# Side-chain swaps in a nanobody against a HAD family hydrolase

The target was a HAD family hydrolase from Solirubrobacter.

Target sequence: MQRSDERWITFDCYGTLLDWQTAFRRILEPVADGRIEDLVHAFHAVEPEVQRDAPTASYKAILLEGVARASQRIGLDLAPADQERIVTEWGTIEAFPDTPGALGALRDAGWKLGILTNCDNDLFESTRAALGVEIDCVVTAEEIHSYKPALGHFEVFEARTGVDRANWVHAAVAWWHDMVPARDLGLRRVWVDREHSGHDASIVTAHIHDMASLPATVASL

Starting nanobody, numbered sequentially along the chain: QVQLQESGGGLVQAGGSLRLSCAASGRTSSIKSMGWFRQAPGKEREFVAAIRLKSGSTYDADSVKGRFAISRDNAKNTVYLQMNSLKPEDTAVYYCAASQFLAGLSLEEFYQYWGQGTQVTVSS

Computed backbone of the complex, before any changes:
């Protein structure tokens, strides 16, 4: 087994680099009967239930069922065509304003860029251009038939790139899907806590609140 | 484990009516939707109609819209397909299916349980 001395930074995508929650609201508001915020809250509540019920389902299936259950919970009971908008308009998701500049700065500083995402191949590809820079390696849930926080994304990435863990930083918004497994693997980990979610930051390598801070942060690690 | 038993198939003249029934048994508490699919000789199995059991919302294929109606009796764990104005092209084996999901109502891959099917033959 050969190990590279290249420096890699890996990211979660949706919620970290791409603003999927703003897009979720925009895509579904026309069919939410004035209740888009209730729908968003219900979706976040039911998504773990869907994942437990269908642990091997595609991400498209999880999205569709999550929207269906959320809408029924709040009394909308969306028709299939209305709930399918989340999949058919997924490609309209935009980057957070700070994403392209931060990724460009990291590349200019010599970092290789990777993405470890709980998404389907075609959905990821429909939004890839919004990142504004080339990504050197992508591992999707569809490709490996597994979802974070299971370790498969990290293990496949390590095997594929040959990265030494000492040269590997993981950065993401998600606590359970990203910070916990990165800690368990002993990776340096930057929590990009856009949501101020209140977890114990003493167990991460650095705690920041946007991507704009990330290039300076990883330079000081 | 869910078992589905169709009934009500048979031979009928064009323009006639039939009502299919599908009784679900076993561990039905997780079933959120049920539907009907059909397969004519030499053709792919196709969606006919589906119902979300809690809300009663129904969805029909364009080819049967206005002629077929799906309904349910949740107390009996049974769904029905009322088929009116039958045409020779409605001739097929009709399959009942049940799903743990609300989404994907027209897509076979979203249904986990299937009946053995019941033959409907519409003579001209």
């Amino acid at each position: 087994m050969q190990r590279s001395d290249e420096r890699w930074i890996t990211f979660d995508c949706y919620g970290t680099l791409l603003d999927w929650q703003t897009a979720f609201r925009r895509i579904l508001e026309p069919v939410a009967d004035g209740r888009i915020e209730d729908l968003v809250h219900a979706f976040h509540a039911v998504e773990p239930e869907v994942q437990r019920d269908a642990p091997t389902a595609s991400y498209k299936a999880i999205l569709l069922e999550g929207v269906a259950r959320a809408s029924q919970r709040i009394g909308l009971d969306l028709a299939p065509a209305d709930q399918e908008r989340i999949v058919t308009e997924w490609g309209t998701i935009e980057a957070f304003p700070d994403t392209p500049g931060a990724l460009g700065a990291l590349r200019d500083a010599g970092w290789k860029l990777g993405i470890l995402t709980n998404c389907d191949n075609d959905l990821f590809e429909s939004t890839r251009a919004a990142l504004g820079v080339e990504i050197d390696c992508v591992v999707t849930a569809e490709e490996i038939h597994s979802y974070k926080p299971a370790l498969g994304h990290f293990e496949v990435f390590e095997a594929r790139t040959g990265v030494d863990r000492a040269n590997w930083v993981h950065a993401a918004v998600a606590w359970w899907h990203d910070m916990v497994p990165a800690r368990d693997l002993g990776l340096r980990r930057v929590w990009v806590d856009r949501e101020h979610s209140g977890h114990d930051a003493s167990i991460v390598t650095a705690h920041i609140h946007d991507m704009a801070s990330l290039p300076a942060t990883v330079a000081s690690l | 484990q869910v078992q589905l038993q169709e009934s009500g198939g048979g031979l009928v003249q064009a323009g006639g009516s039939l009502r299919l029934s599908c009784a679900a048994s076993g561990r039905t508490s997780s079933i959120k939707s049920m539907g009907w699919f059909r397969q004519a000789p030499g053709k792919e199995r196709e969606f006919v109609a589906a119902i979300r059991l809690k809300s009663g919302s129904t969805y029909d294929a364009d080819s049967v819209k206005g002629r077929f109606a799906i309904s349910r009796d949740n107390a009996k764990n049974t769904v029905y397909l009322q088929m009116n104005s039958l045409k020779p092209e409605d001739t097929a084996v009709y399959y009942c299916a049940a799903s743990q999901f609300l989404a994907g109502l027209s897509l076979e891959e979203f249904y986990q349980y299937w009946g053995q099917g019941t033959q409907v033959t519409v003579s001209s």

All structures and outcomes were computed predictions, and none was confirmed by experiment.

1. The first variant carried Y59M/S106A. The binder's Tyr59, in CDR2, rested on target Ala79 and Pro80, while its Ser106, in CDR3, had no lasting contact. The predicted association was disfavored relative to the starting design, which was kept. Neither new residue held on to the target, so losing the ring's packing may have mattered in this pose, although the swaps were not tested separately.

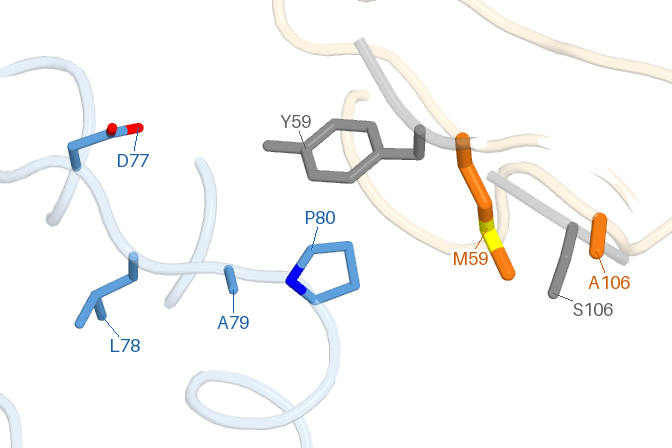
Y59M/S106A with target Asp77, Leu78, Ala79 and Pro80, showing old side chains in gray, new ones in orange and target residues in blue. Dashes in these pictures mark polar contacts in a single prediction; the text counts only contacts that most of the models share.

2. S29F/Q100V changed the binder's Ser29, which had no stable partner in CDR1, and Gln100, which grazed target Glu65 and Arg69 from CDR3. Judged against the starting design, the modelled hold was looser, and both swaps were dropped. Phe29 found no partner and Val100 grazed the same residues, so the contacts did not explain the loss.

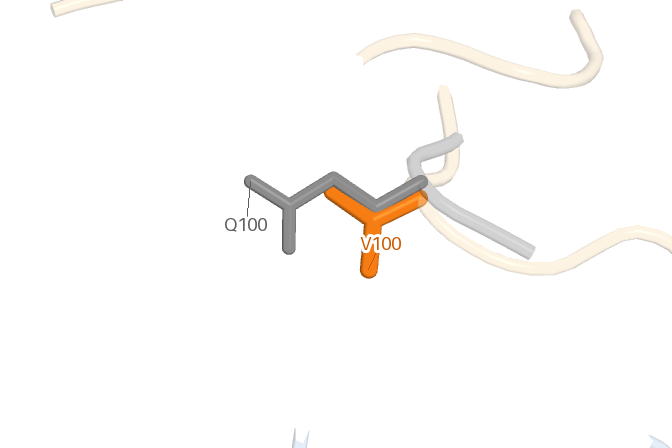
Q100V, with no target residue near enough to draw.

3. In R52T/Y59M/L107R, the binder's Arg52 in CDR2 had formed a salt bridge with target Asp77 and a hydrogen bond to the Leu78 backbone. Its Tyr59 had lain on target Ala79 and Pro80, and its Leu107 in CDR3 had been unengaged. The swaps were predicted to make a better binder, which became the best design so far. The pose shifted: Arg107 lay against target Leu64 and formed a salt bridge with Glu84, Met59 touched target Pro80, and Thr52 had no partner. The binder's Ser55 and Ser57 released target Asp77, while its Phe101 gained target Ala61, Phe110 gained Lys60, and Leu102 traded packing on Ala68 for Glu65. Arginine's long stem and charged tip probably suited the neighboring leucine and glutamate, though no swap could be credited alone.

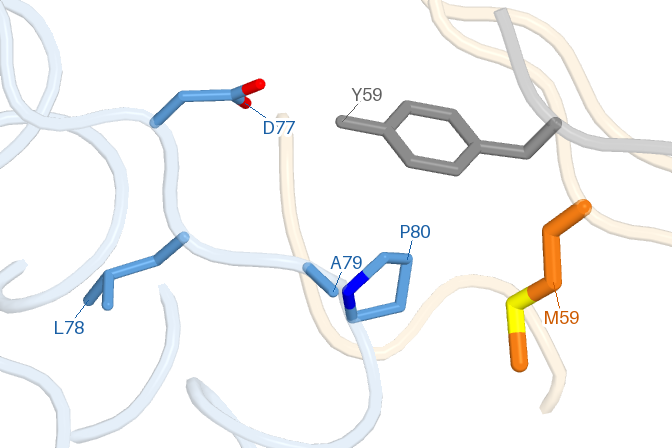
Y59M with target Asp77, Leu78, Ala79 and Pro80.

4. S55T/F101N altered the binder's now unengaged Ser55 and its Phe101, a CDR3 residue covering target Ala54, Ala61 and Glu65. The prediction suggested much less potent binding than for the best design so far. Asn101 only brushed target Glu65, and Thr55 brushed Gln72. The binder's Leu102 lost its packing against Glu65, although Met59 reached target Ala81. A small polar amide was probably a poor replacement for a ring lying over alanine methyl groups.

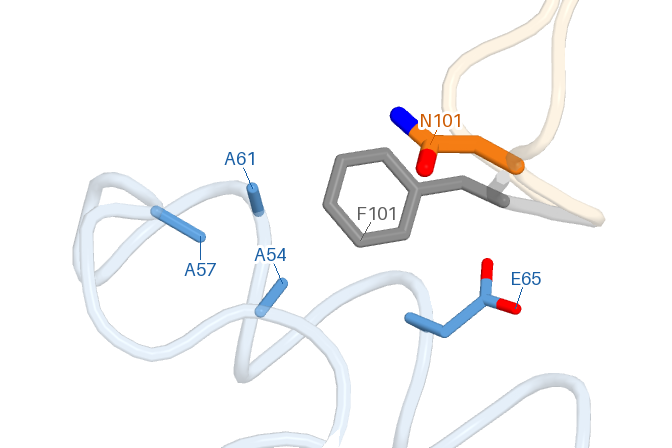
F101N with target Ala54, Ala57, Ala61 and Glu65.

5. L102Q/R107K replaced the binder's Leu102, which met target Glu65 through packing and a backbone hydrogen bond, and Arg107, the partner of target Leu64 and Glu84. With these swaps in place, predicted binding fell sharply. Gln102 kept the backbone bond and exchanged the packing for a hydrogen bond to target Gln72. Lys107 kept arginine's partners, while the binder's Phe110 left target Lys60. Such modest changes did not readily explain so large a drop.

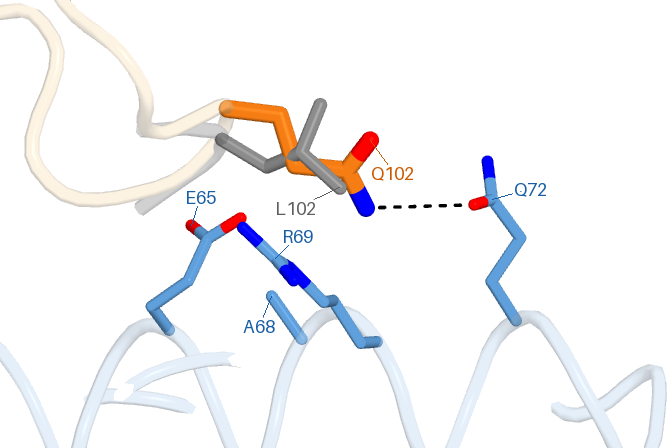
L102Q with target Glu65, Ala68, Arg69 and Gln72.

6. F101S/R107T exchanged the binder's ring on target Ala54, Ala61 and Glu65 and its arginine on target Leu64 and Glu84. Following these swaps, the nanobody was expected to bind far less tightly than the best design so far. It could not be placed reliably, leaving no contacts to read. Short hydroxyl side chains presumably supplied neither the broad nonpolar surface nor the charge.

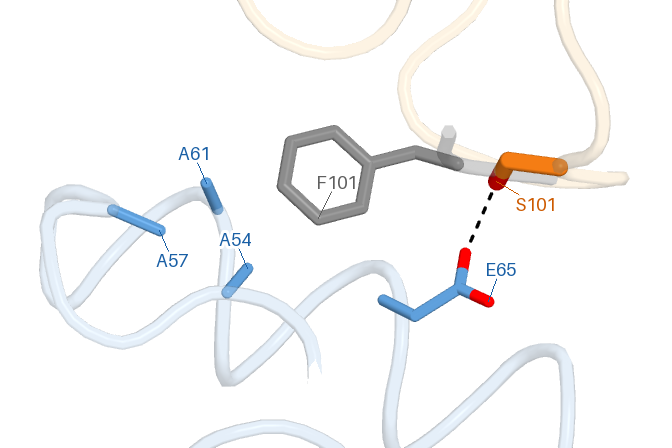
F101S with target Ala54, Ala57, Ala61 and Glu65.

7. K32Y/G104E changed the binder's Lys32, a CDR1 residue near the similarly positive target Arg69, and Gly104, which skimmed target Leu64 and Glu84 from CDR3. For this variant, the computed association was strongly disfavored relative to the best design so far. No dependable pose emerged. Glutamate may have crowded the space left by glycine and repelled target Glu84, though the tyrosine could also have contributed.

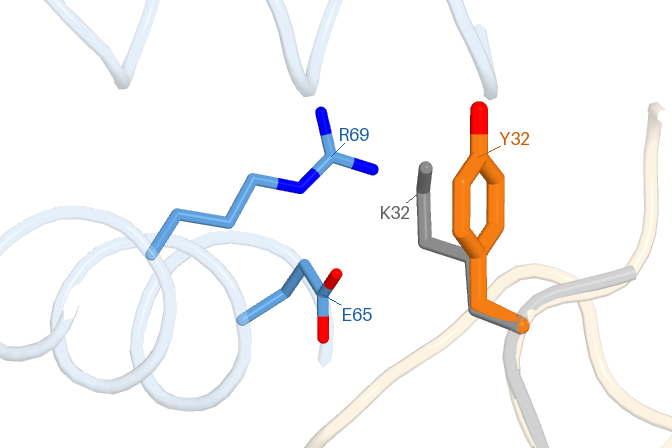
K32Y, laid onto the earlier design's pose, with target Glu65 and Arg69.

8. S55G/G104T/F110L involved the binder's unengaged Ser55, its Gly104 beside target Leu64 and Glu84, and its CDR3 Phe110, which spanned Lys60, Ala61 and Leu64 on a target helix. Compared with the best design so far, the predicted hold was far looser. Leu110 retained only target Ala61, Thr104 grazed target Pro80, and Gly55 had no partner. The binder's Leu102 lost its packing against target Glu65, and Lys32 moved away from target Arg69. Leucine probably covered too little of the helix, although its share of the loss was unclear.

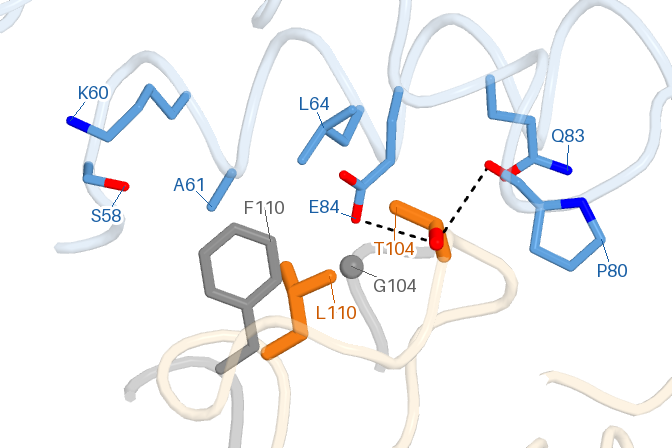
G104T/F110L with target Ser58, Lys60, Ala61, Leu64, Pro80, Gln83 and Glu84.

9. S55T/L102H/F110I changed the binder's free Ser55, its Leu102 on target Glu65, and its Phe110 on target Lys60, Ala61 and Leu64. The swaps were predicted to leave a poorer binder than the best design so far. His102 kept the backbone bond and packing with target Glu65 and added a hydrogen bond to it, but Ile110 merely brushed target Ala61. Thr55 stayed free, and the binder's Lys32 again left target Arg69. Losing the ring at 110 may have outweighed anything histidine offered.

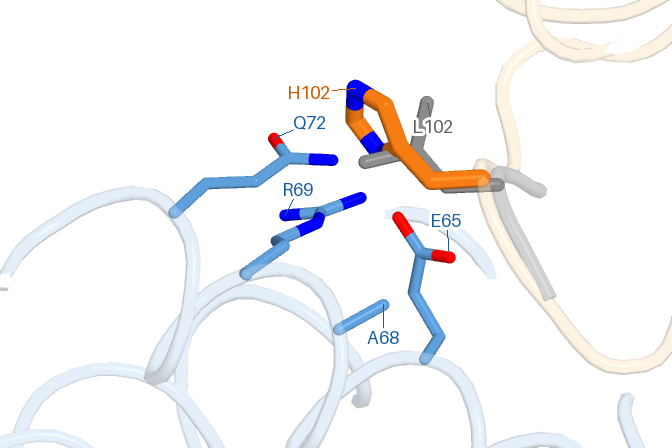
L102H with target Glu65, Ala68, Arg69 and Gln72.

10. K32Y/Q100V replaced the binder's Lys32, near target Arg69, and Gln100, in light contact with target Asp53, Ala54, Glu65 and Arg69. As modelled, the pair appeared to make binding far less potent than in the best design so far. Tyr32 found no stable partner and Val100 grazed only target Glu65. The binder's Phe101 lost target Ala61, and Phe110 lost Lys60. Removing the like-charge pairing was thus not enough to help, perhaps because the old residues helped position CDR3.

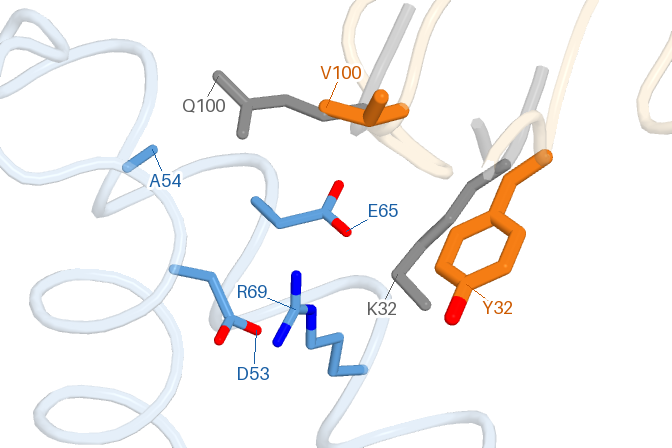
K32Y/Q100V with target Asp53, Ala54, Glu65 and Arg69.

11. F101A/A103V altered the binder's Phe101, on target Ala54, Ala61 and Glu65, and its Ala103, which sat against target Leu64 and hydrogen-bonded through its backbone to Glu65. With both in place, computed binding fell steeply. There was no trustworthy pose. Removing the ring was again a plausible cause, and branched valine may also have fitted badly against the helix.

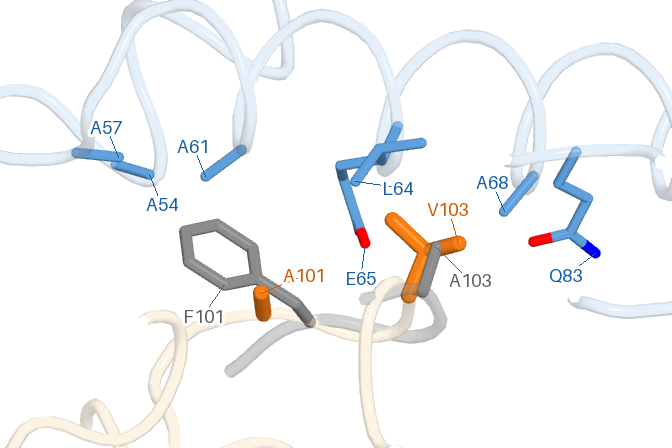
F101A/A103V with target Ala54, Ala57, Ala61, Leu64, Glu65, Ala68 and Gln83.

12. K32W/Q100K/R107N changed the binder's lysine near target Arg69, its glutamine skimming target Asp53, Ala54, Glu65 and Arg69, and its arginine on target Leu64 and Glu84. This variant was expected to bind much less tightly than the best design so far. Its position on the target was uncertain. Short, neutral asparagine could not supply a salt bridge, which was one possible cause among several.

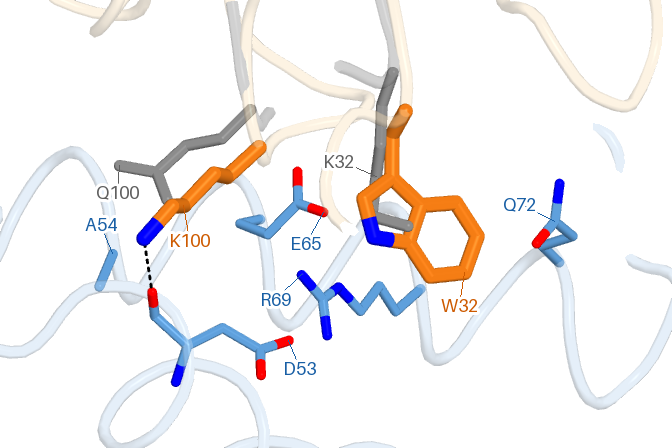
K32W/Q100K with target Asp53, Ala54, Glu65, Arg69 and Gln72.

13. L102G/R107K replaced the binder's Leu102, on target Glu65, and Arg107, on target Leu64 and Glu84. The predicted association was heavily disfavored relative to the best design so far. No reliable arrangement was found. Glycine may have removed packing and loosened the loop, and lysine, also present in variant 5, may have been an inadequate substitute for arginine.

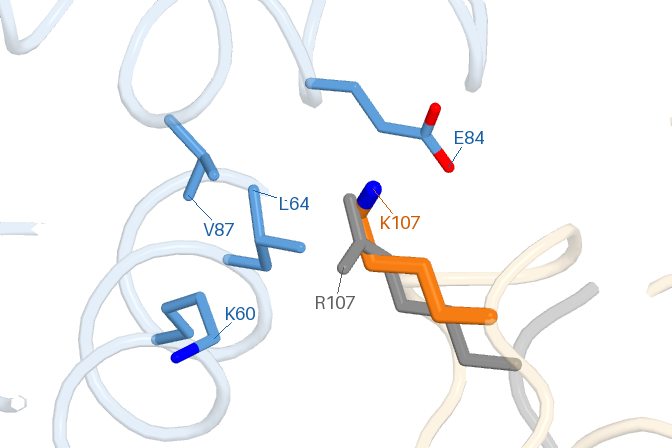
R107K with target Lys60, Leu64, Glu84 and Val87.

14. Q100K/S106A/R107L involved the binder's Gln100, lightly touching target Asp53, Ala54, Glu65 and Arg69, its free Ser106, and its Arg107 on target Leu64 and Glu84. Judged against the best design so far, the modelled hold was much looser. Lys100 grazed target Asp53, Glu65 and Arg69, while Ala106 and Leu107 made no lasting contact. The binder's Leu102 gained target Arg69, and Phe110 lost Lys60. The missing salt bridge probably contributed to the drop.

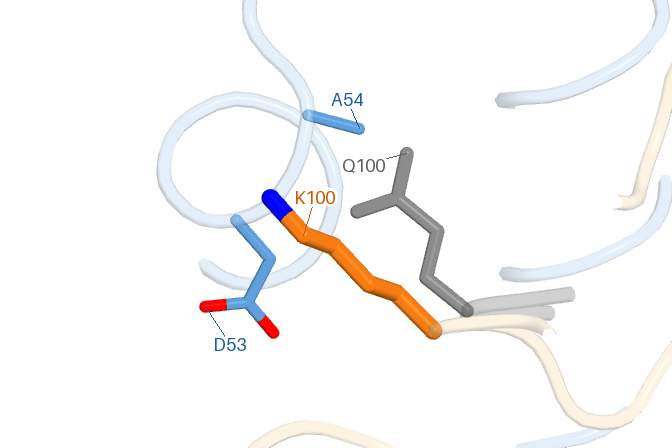
Q100K with target Asp53 and Ala54.

15. I31T/S106A changed the binder's Ile31 in CDR1 and Ser106 in CDR3, neither of which consistently touched the target. The pair was predicted to give a better binder, and it replaced variant 3 as the best design so far. Thr31 and Ala106 were also unengaged, while the binder's Leu102 gained target Arg69 and Phe110 lost Lys60. The same shifts had occurred in variant 14, so the contacts did not explain the gain.

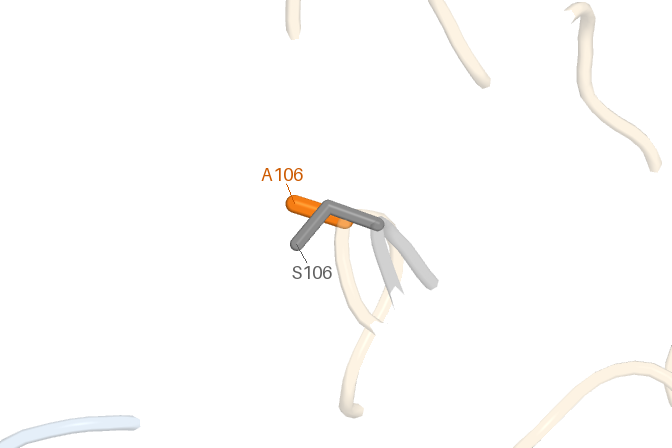
S106A, with no target residue near enough to draw.

16. S57T/L102Q altered the binder's Ser57, which grazed target Pro80 from CDR2, and Leu102, which lay against target Glu65 and Arg69. The prediction suggested more potent binding than for the best design so far, and both swaps were kept. Thr57 settled against target Pro80, plausibly through its extra methyl group. Gln102 kept the backbone bond to target Glu65, rested on Ala68 and hydrogen-bonded to Gln72, while the binder's Phe110 regained target Lys60. The contrast with variant 5 cast suspicion on R107K there, although other positions also differed.

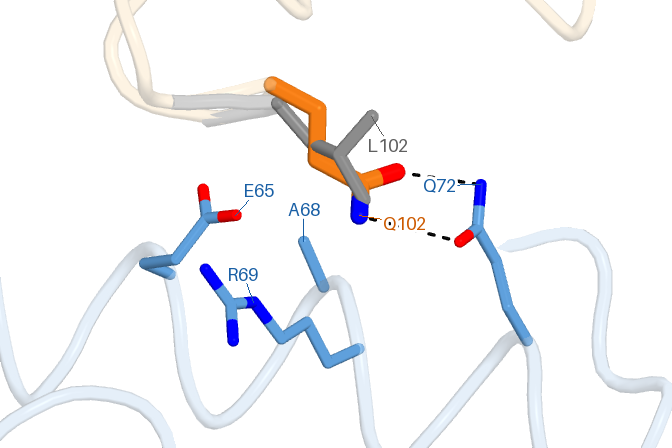
L102Q with target Glu65, Ala68, Arg69 and Gln72.

The best design overall was variant 16, carrying I31T/R52T/S57T/Y59M/L102Q/S106A/L107R. It was predicted to bind far better than the start, with a confidently modelled interface.

Final sequence: QVQLQESGGGLVQAGGSLRLSCAASGRTSSTKSMGWFRQAPGKEREFVAAITLKSGTTMDADSVKGRFAISRDNAKNTVYLQMNSLKPEDTAVYYCAASQFQAGLAREEFYQYWGQGTQVTVSS

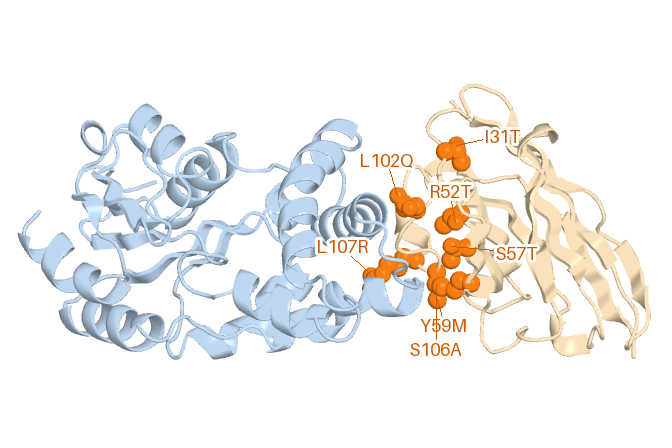
The final complex, with the target pale blue, the binder pale orange and side chains that differ from the start as orange spheres.

The predictions favored a binder whose CDR3 covered the target helix from Lys60 to Gln72. They preferred phenylalanine at binder position 101, over target Ala54, Ala57, Ala61 and Glu65, and at 110, over target Lys60, Ala61 and Leu64. Arginine at 107 linked target Leu64 and Glu84, while the backbones of binder Gln102 and the small Ala103 bonded to target Glu65. Glutamine at 102, reaching target Gln72, was favored together with threonine at 57, against target Pro80.

The predictions disfavored every variant that replaced either phenylalanine with something smaller or replaced Arg107, even with lysine. They also disfavored those that enlarged the binder's Ala103 or Gly104, or changed Gln100 or Lys32, despite that lysine's proximity to target Arg69. Because swaps always came in groups, these preferences applied most securely to the combinations tried.